# Fitting a helical minibinder to a bacterial head-to-tail stopper

The binding site on this bacterial head-to-tail stopper posed a problem of mixed chemistry. Aliphatic side chains from its helices, strands and loops lay close to several carboxylates and an arginine. A binder covering such a surface displaces water from both kinds of group, which is generally favorable for hydrocarbon but costly for a polar group left without a partner.

Target sequence: MTALPRALASIFANPIMARDATLFPGGAGTGTPLRVIARLPDDVTTFAGARVLSDTLVVDMLVSSAPNLAPGDRIDMDGSSYTVQGEPVRDTERLIWTAELVPA

Starting binder, 86 residues long: SEEEIIERFKDLEEGVEKIIELIEQGKVSSYSIIDILEDYFEDFEEENEEEDSEGGEGNPSEASSEMFKKLFKKLKRRLRKVKKRR

The predicted pose of the binder on its target:
Amino acid sequence: MTALPRALASIFANPIMARDATLFPGGAGTGTPLRVIARLPDDVTTFAGARVLSDTLVVDMLVSSAPNLAPGDRIDMDGSSYTVQGEPVRDTERLIWTAELVPA
Amino acid sequence: SEEEIIERFKDLEEGVEKIIELIEQGKVSSYSIIDILEDYFEDFEEENEEEDSEGGEGNPSEASSEMFKKLFKKLKRRLRKVKKRR
């Protein structure tokens, strides 16, 4: 057990950084608890000189909490349901999933 | 409670400090993890500008907001220092 996964786990457990969610693989089942950090978008909302409205959220989570994360999985958080859009991306250390969520 | 918030900040600082330490020792070379952490702290810092600070008993959330700014600014500076060394 290395120190990096432990340090990341403590960050994702911190309520200042992360929030509670529930993962439903394949969109069904009883769900499993999940901690997610919402990324603040770096890109501006201005596309082609007009305001672009995107309902897509970008979230991070520990790979250990969702080892089989896949397109079509459902994530419920803050009273809303979202679907994983497209292939989630892992960081170089394979410890963090980054996923795009769209309203379910 | 304010003490609970302070403890949560200390735990967050400890976790980030450990990650920075591992990077400085060359045990972690992941660029994406550094960028992820930096994004969290940079955007939080910009969001909490003071608008309505009258001071006094009615502003415990403002004390927490200023503590957030201070902590995140420190952590962001530490991360930028690590990136510059590379």

All structures and binding outcomes described here were computed predictions, and none was measured in an experiment. Each design was made by editing the best binder so far, called the template, and was compared with it.

## Design 1: Leu12Glu

Predicted affinity following Leu12Glu turned out lower. In the template, this leucine on binder helix 1 lay against target Ile11 and Met17. The variant could not be placed on the target with confidence, so its contacts were unknown, but a carboxylate would probably be a poor partner for two nonpolar side chains. Leu12 was kept.

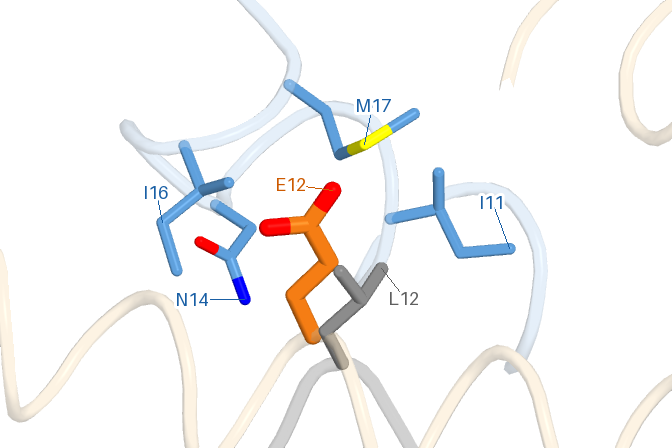
Leu12Glu laid onto the template's pose, with the old side chain gray, the new one orange, and target Ile11, Asn14, Ile16 and Met17 blue. Dashes in these pictures mark polar contacts in a single prediction; the text counts only contacts that most of the models share.

## Design 2: Asp39Asn

According to the prediction, Asp39Asn decreased binding. The edit replaced a carboxylate on binder helix 2 with a neutral amide of similar size. Asp39 had no steady contact with the target in this template, and the variant had no reliable bound arrangement, so the contacts did not explain the loss. The edit was dropped.

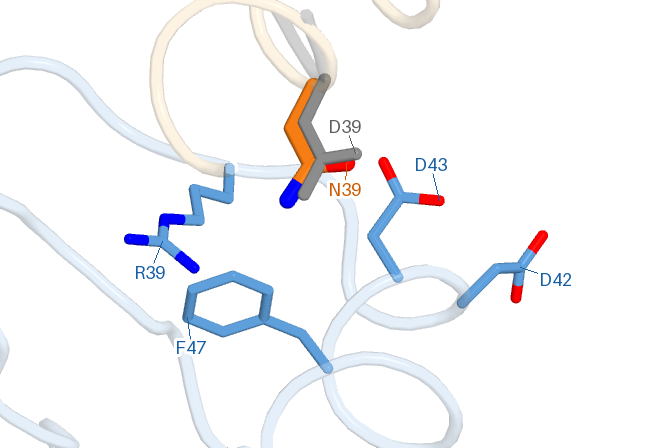
Asp39Asn, shown with target Arg39, Asp42, Asp43 and Phe47.

## Design 3: Leu37Ser

When Leu37Ser was introduced, computed binding weakened sharply. The leucine had reached from binder helix 2 to target Ile11, whereas the serine variant had no dependable placement. Serine is small, polar and less inclined to form a helix, so it may have cost both nonpolar contact and support for the fold. The template stood.

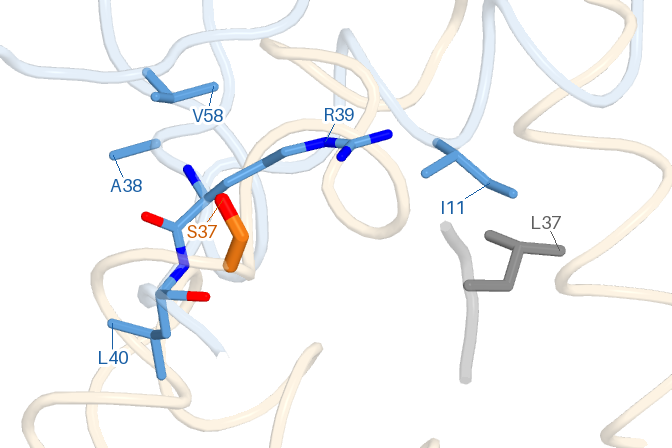
Leu37Ser laid onto the template's pose, with target Ile11, Ala38, Arg39, Leu40 and Val58.

## Design 4: Leu12Tyr/Phe44Met

Modelled affinity after Leu12Tyr/Phe44Met was far lower. Binder Leu12 had contacted target Ile11 and Met17, while Phe44, on binder helix 2, had no consistent target partner. How the variant would sit was uncertain. A bulky phenol may have fitted poorly in the leucine's space, but its effect could not be separated from that of losing the ring at position 44. Neither edit was kept.

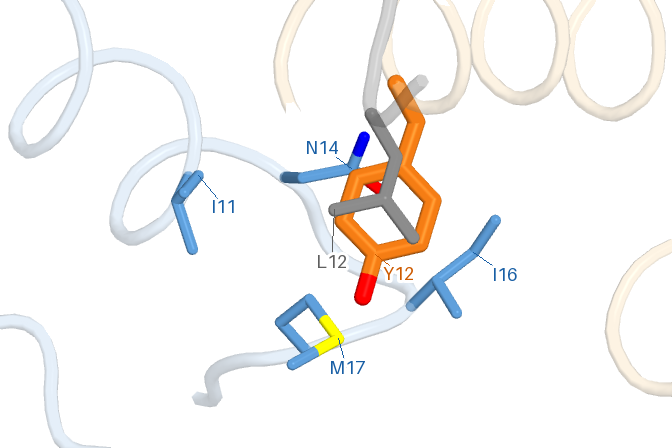
Leu12Tyr laid onto the template's pose, with target Ile11, Asn14, Ile16 and Met17.

## Design 5: Gly15Ala

In the prediction, Gly15Ala increased binding. The glycine, within binder helix 1, had only grazed target Ala7, Ser10 and Ile11, whereas alanine rested its methyl group against Ile11. That methyl probably filled a small gap, and alanine's greater preference for helices may also have steadied the backbone. This design became the template.

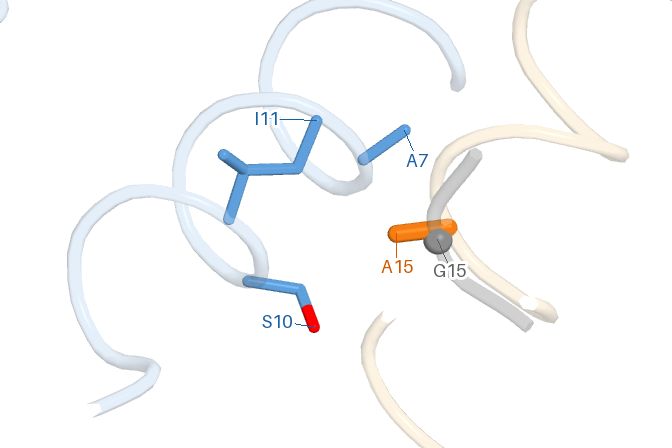
Gly15Ala, shown with target Ala7, Ser10 and Ile11.

## Design 6: Tyr40Asp

With Tyr40Asp in the binder, predicted binding weakened greatly. From helix 2, the tyrosine had lain against target Met17, Ile37 and Asp60 and formed a hydrogen bond to Asp60. No trustworthy complex emerged for the variant. Aspartate presumably carried two penalties, removing a broad nonpolar surface and bringing a negative charge toward a target carboxylate. The edit was discarded.

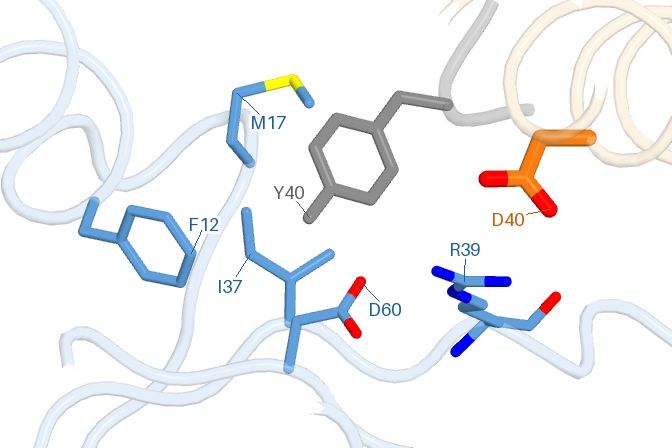
Tyr40Asp laid onto the template's pose, with target Phe12, Met17, Ile37, Arg39 and Asp60.

## Design 7: Phe9Met

Computed affinity following Phe9Met turned out higher. Both side chains, on binder helix 1, touched target Ile16, and elsewhere a hydrogen bond from binder Ser30 to target Thr92 disappeared. The contacts thus offered no clear reason for the gain, although flexible methionine may have conformed to the branched isoleucine better than a rigid ring did. The template now carried Phe9Met/Gly15Ala.

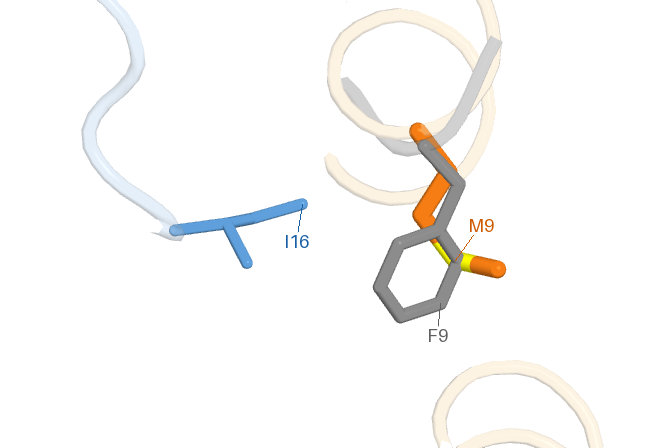
Phe9Met, shown with target Ile16.

## Design 8: Ser32Thr

As modelled, Ser32Thr decreased binding. The serine, early in binder helix 2, had hydrogen-bonded to both the backbone and the side chain of target Thr92. Threonine made neither bond and leaned instead on target Asp91 and Ile96.

The changes spread. Binder Leu12 and Ile19 gained contacts, and binder Ser30 bonded to target Asp91, but binder Ile33 lost Asp91. Binder Tyr40 also lost its contact with target Ile37 and its hydrogen bond to target Asp60. Since threonine retains a hydroxyl, its extra methyl was the likely cause, perhaps by shifting how the helix sat. Ser32 was kept.

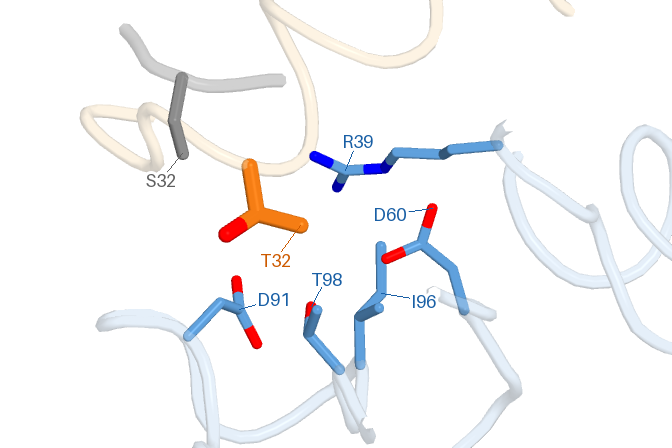
Ser32Thr, with the old binder laid onto the new pose beside target Arg39, Asp60, Asp91, Ile96 and Thr98.

## Design 9: Val16Ile

When Val16Ile was introduced, predicted binding weakened. At this position on binder helix 1, valine and isoleucine alike only brushed target Ile11. Elsewhere, binder Leu12 reached target Ile16 and binder Ser30 bonded to target Asp91, while binder Ile33 lost Asp91 and binder Ser32 lost its hydrogen bonds to target Thr92. The added bulk seemed to disturb the wider fit without improving the local one. The template was unchanged.

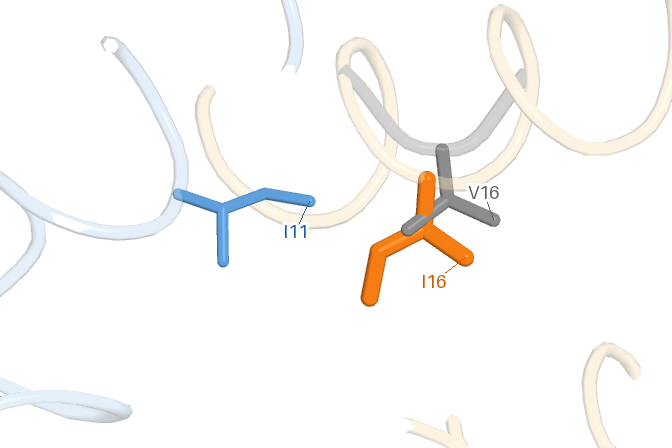
Val16Ile, shown with target Ile11.

## Design 10: Leu22Ile

Modelled affinity following Leu22Ile was essentially unchanged. Either isomer, late in binder helix 1, met target Ala3 and Leu4, suggesting that this nonpolar contact was insensitive to where the side chain branched. The template retained leucine.

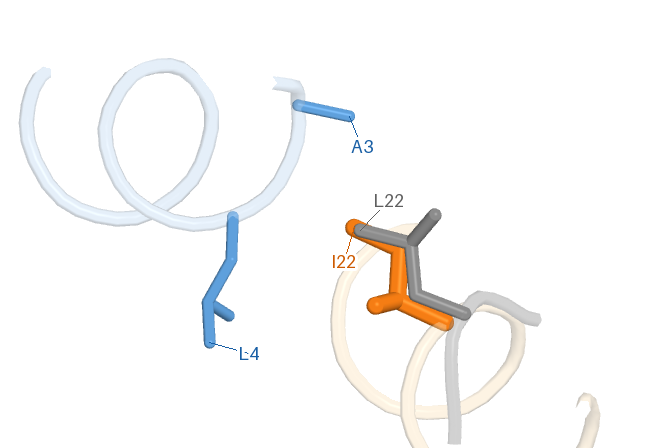
Leu22Ile, shown with target Ala3 and Leu4.

## Design 11: Leu22Trp

According to the prediction, Leu22Trp left binding about the same. The large indole preserved the contacts with target Ala3 and Leu4 and extended to Thr2. In the adjoining binder loop, Val28 moved from target Leu4 to Glu93, and Ser29 formed hydrogen bonds to that glutamate as Ser30 lost touch with it. Binder Ser32 also lost its bond to the side chain of target Thr92. Gains and losses apparently cancelled, and the edit was not carried forward.

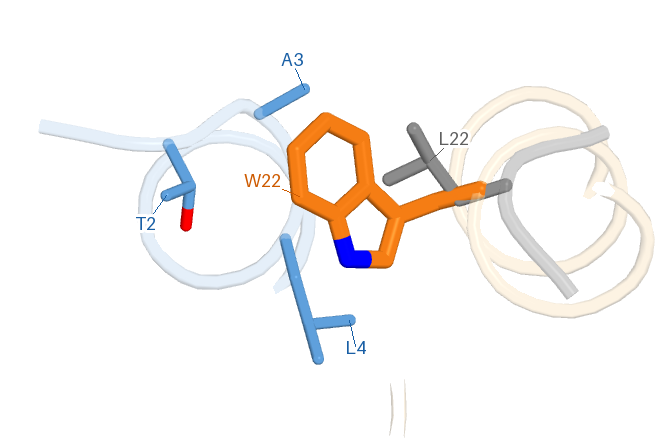
Leu22Trp, shown with target Thr2, Ala3 and Leu4.

## Design 12: Phe41Leu

With Phe41Leu in place, computed binding weakened. The phenylalanine on binder helix 2 had pressed against target Met17, but leucine made no lasting target contact. A new hydrogen bond from binder Ser30 to target Thr92 evidently did not compensate. Both side chains are nonpolar, so the ring's reach or shape probably mattered. Phe41 stayed.

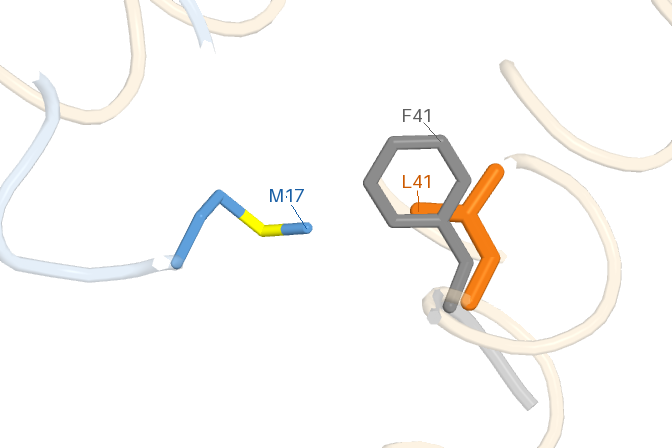
Phe41Leu, shown with target Met17.

## Design 13: Ile19Leu

Predicted affinity after Ile19Leu turned out lower. The isoleucine on binder helix 1 had nestled among target Leu4, Ala7 and Leu8, whereas leucine merely skimmed Leu4, Ala7 and Ile11. Binder Ser29, Ile36 and Leu37 gained contacts, but the hydrogen bonds from binder Ser32 to target Thr92 and from binder Tyr40 to target Asp60 were lost. In contrast to position 22, this site appeared to discriminate between isomers by shape. Ile19 was retained.

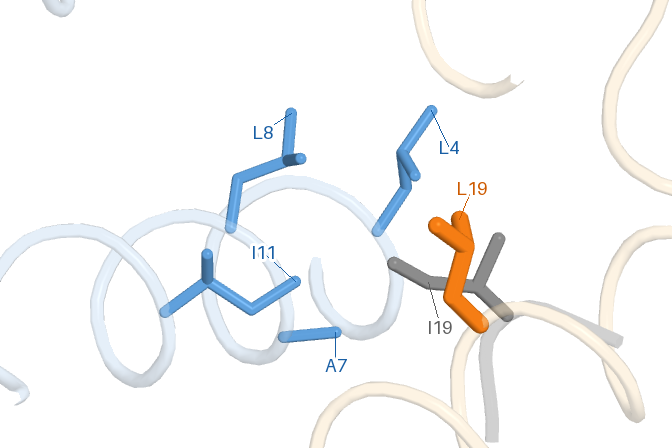
Ile19Leu, shown with target Leu4, Ala7, Leu8 and Ile11.

## Design 14: Ile5Phe/Leu37Met

As modelled, Ile5Phe/Leu37Met left binding largely unaffected. On binder helix 1, phenylalanine turned a glancing contact with target Ile16 into a fuller one. On helix 2, methionine only grazed target Ile11, as leucine did in this template, and binder Ser30 gained a hydrogen bond to target Thr92. Position 37 seemed to tolerate methionine better than serine, although opposing effects of the paired edits could not be excluded. Neither was adopted.

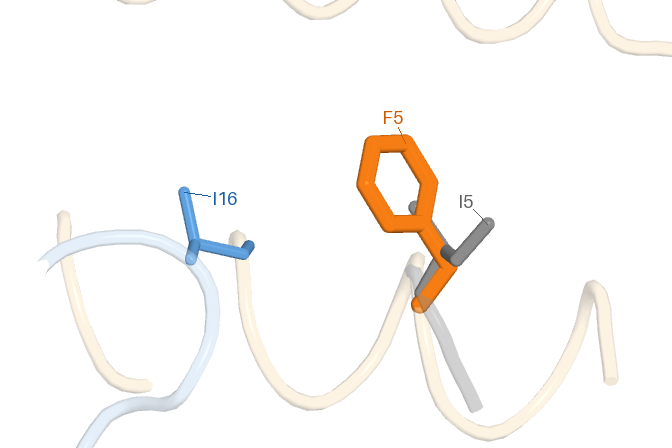
Ile5Phe, shown with target Ile16.

## Design 15: Tyr40Ile/Phe44Ile

When Tyr40Ile/Phe44Ile was introduced, predicted binding improved. Two aromatic residues, a turn apart on binder helix 2, became smaller branched ones. Ile40 gave up the tyrosine's hydrogen bond to target Asp60 and its contact with Met17, but still touched target Ile37 and Asp60 and added Arg39. Binder Ile44 took up contact with target Met17, where Phe44 had lacked a steady partner.

Elsewhere, binder Leu37 settled against target Ile11 and binder Ser30 against target Thr92. Binder Ser32 exchanged its bond to the Thr92 side chain for one to target Asp91, and binder Asp39 lost a salt bridge that it had made to target Arg39 in this template. Better nonpolar fit plausibly outweighed the lost polar interactions, but neither edit was tested alone, so the credit belonged to the pair. Both entered the template.

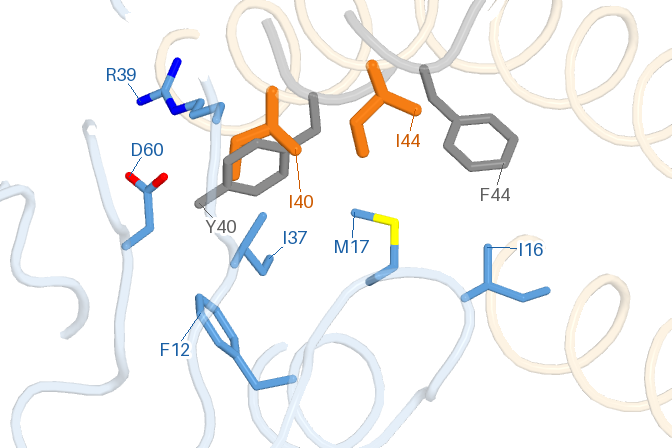
Tyr40Ile/Phe44Ile, shown with target Phe12, Ile16, Met17, Ile37, Arg39 and Asp60.

## Design 16: Glu13Asn/Asp39Asn

Computed affinity following Glu13Asn/Asp39Asn was lower. Position 13, on binder helix 1, had no stable target contact before or after. Binder Asp39 had lightly touched target Arg39, and asparagine made similarly faint contact with target Arg39 and Asp42. These contacts explained little. The result echoed Design 2, though replacing the helix-favoring Glu13 might also have contributed. Both edits were dropped.

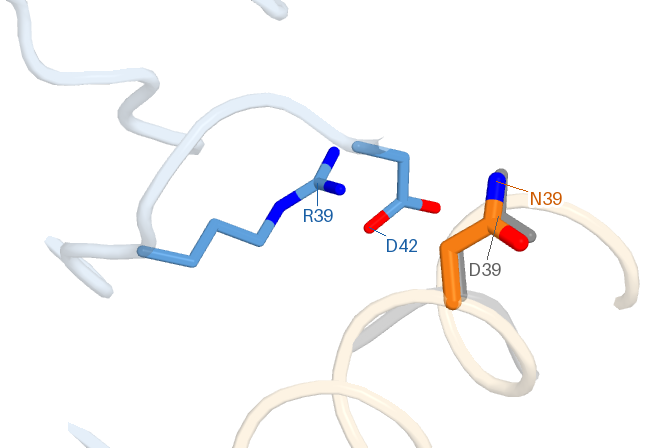
Asp39Asn, shown with target Arg39 and Asp42.

## The resulting binder

Design 15, carrying Phe9Met/Gly15Ala/Tyr40Ile/Phe44Ile, was the best overall. Its predicted binding was far better than that of the starting binder, and its interface was modelled with confidence.

Final sequence: SEEEIIERMKDLEEAVEKIIELIEQGKVSSYSIIDILEDIFEDIEEENEEEDSEGGEGNPSEASSEMFKKLFKKLKRRLRKVKKRR

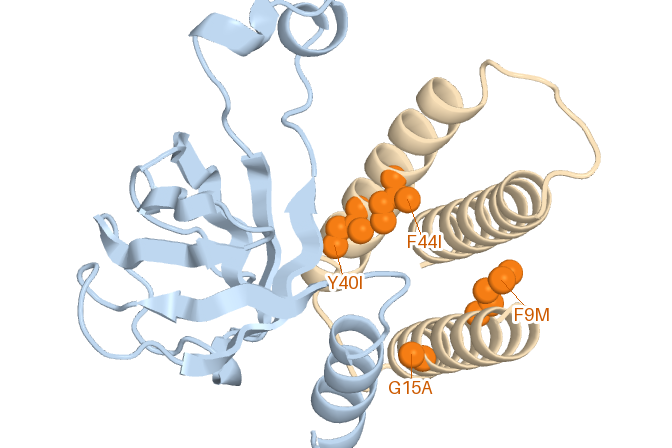
The whole final complex, with the target pale blue, the binder pale orange and the side chains that differ from the start as orange spheres.

## What the predictions favored

On binder helix 1, the predictions favored closely fitted nonpolar side chains: Met9 against target Ile16, Leu12 against target Ile11 and Met17, Ala15 against target Ile11, and Ile19 among target Leu4, Ala7 and Leu8. Binder position 22 was more permissive, accepting leucine, isoleucine or tryptophan.

On binder helix 2, they favored a nonpolar residue at 37, phenylalanine at 41 to reach target Met17, and isoleucines together at 40 and 44 to cover target Ile37 and Met17. The polar edge at target Asp91 and Thr92 was better served by serine than by threonine at binder position 32. Aspartate was preferred to asparagine at binder position 39, for reasons the contacts left unclear.

The changes to avoid, by these predictions, were carboxylates at binder positions 12 and 40, serine at 37, extra bulk at 16 or 32, leucine at 19 or 41, and the Leu12Tyr/Phe44Met pair. Overall, the target favored a nonpolar face matched to it in shape, and even a single added methyl group could raise or lower predicted binding, depending on where it sat.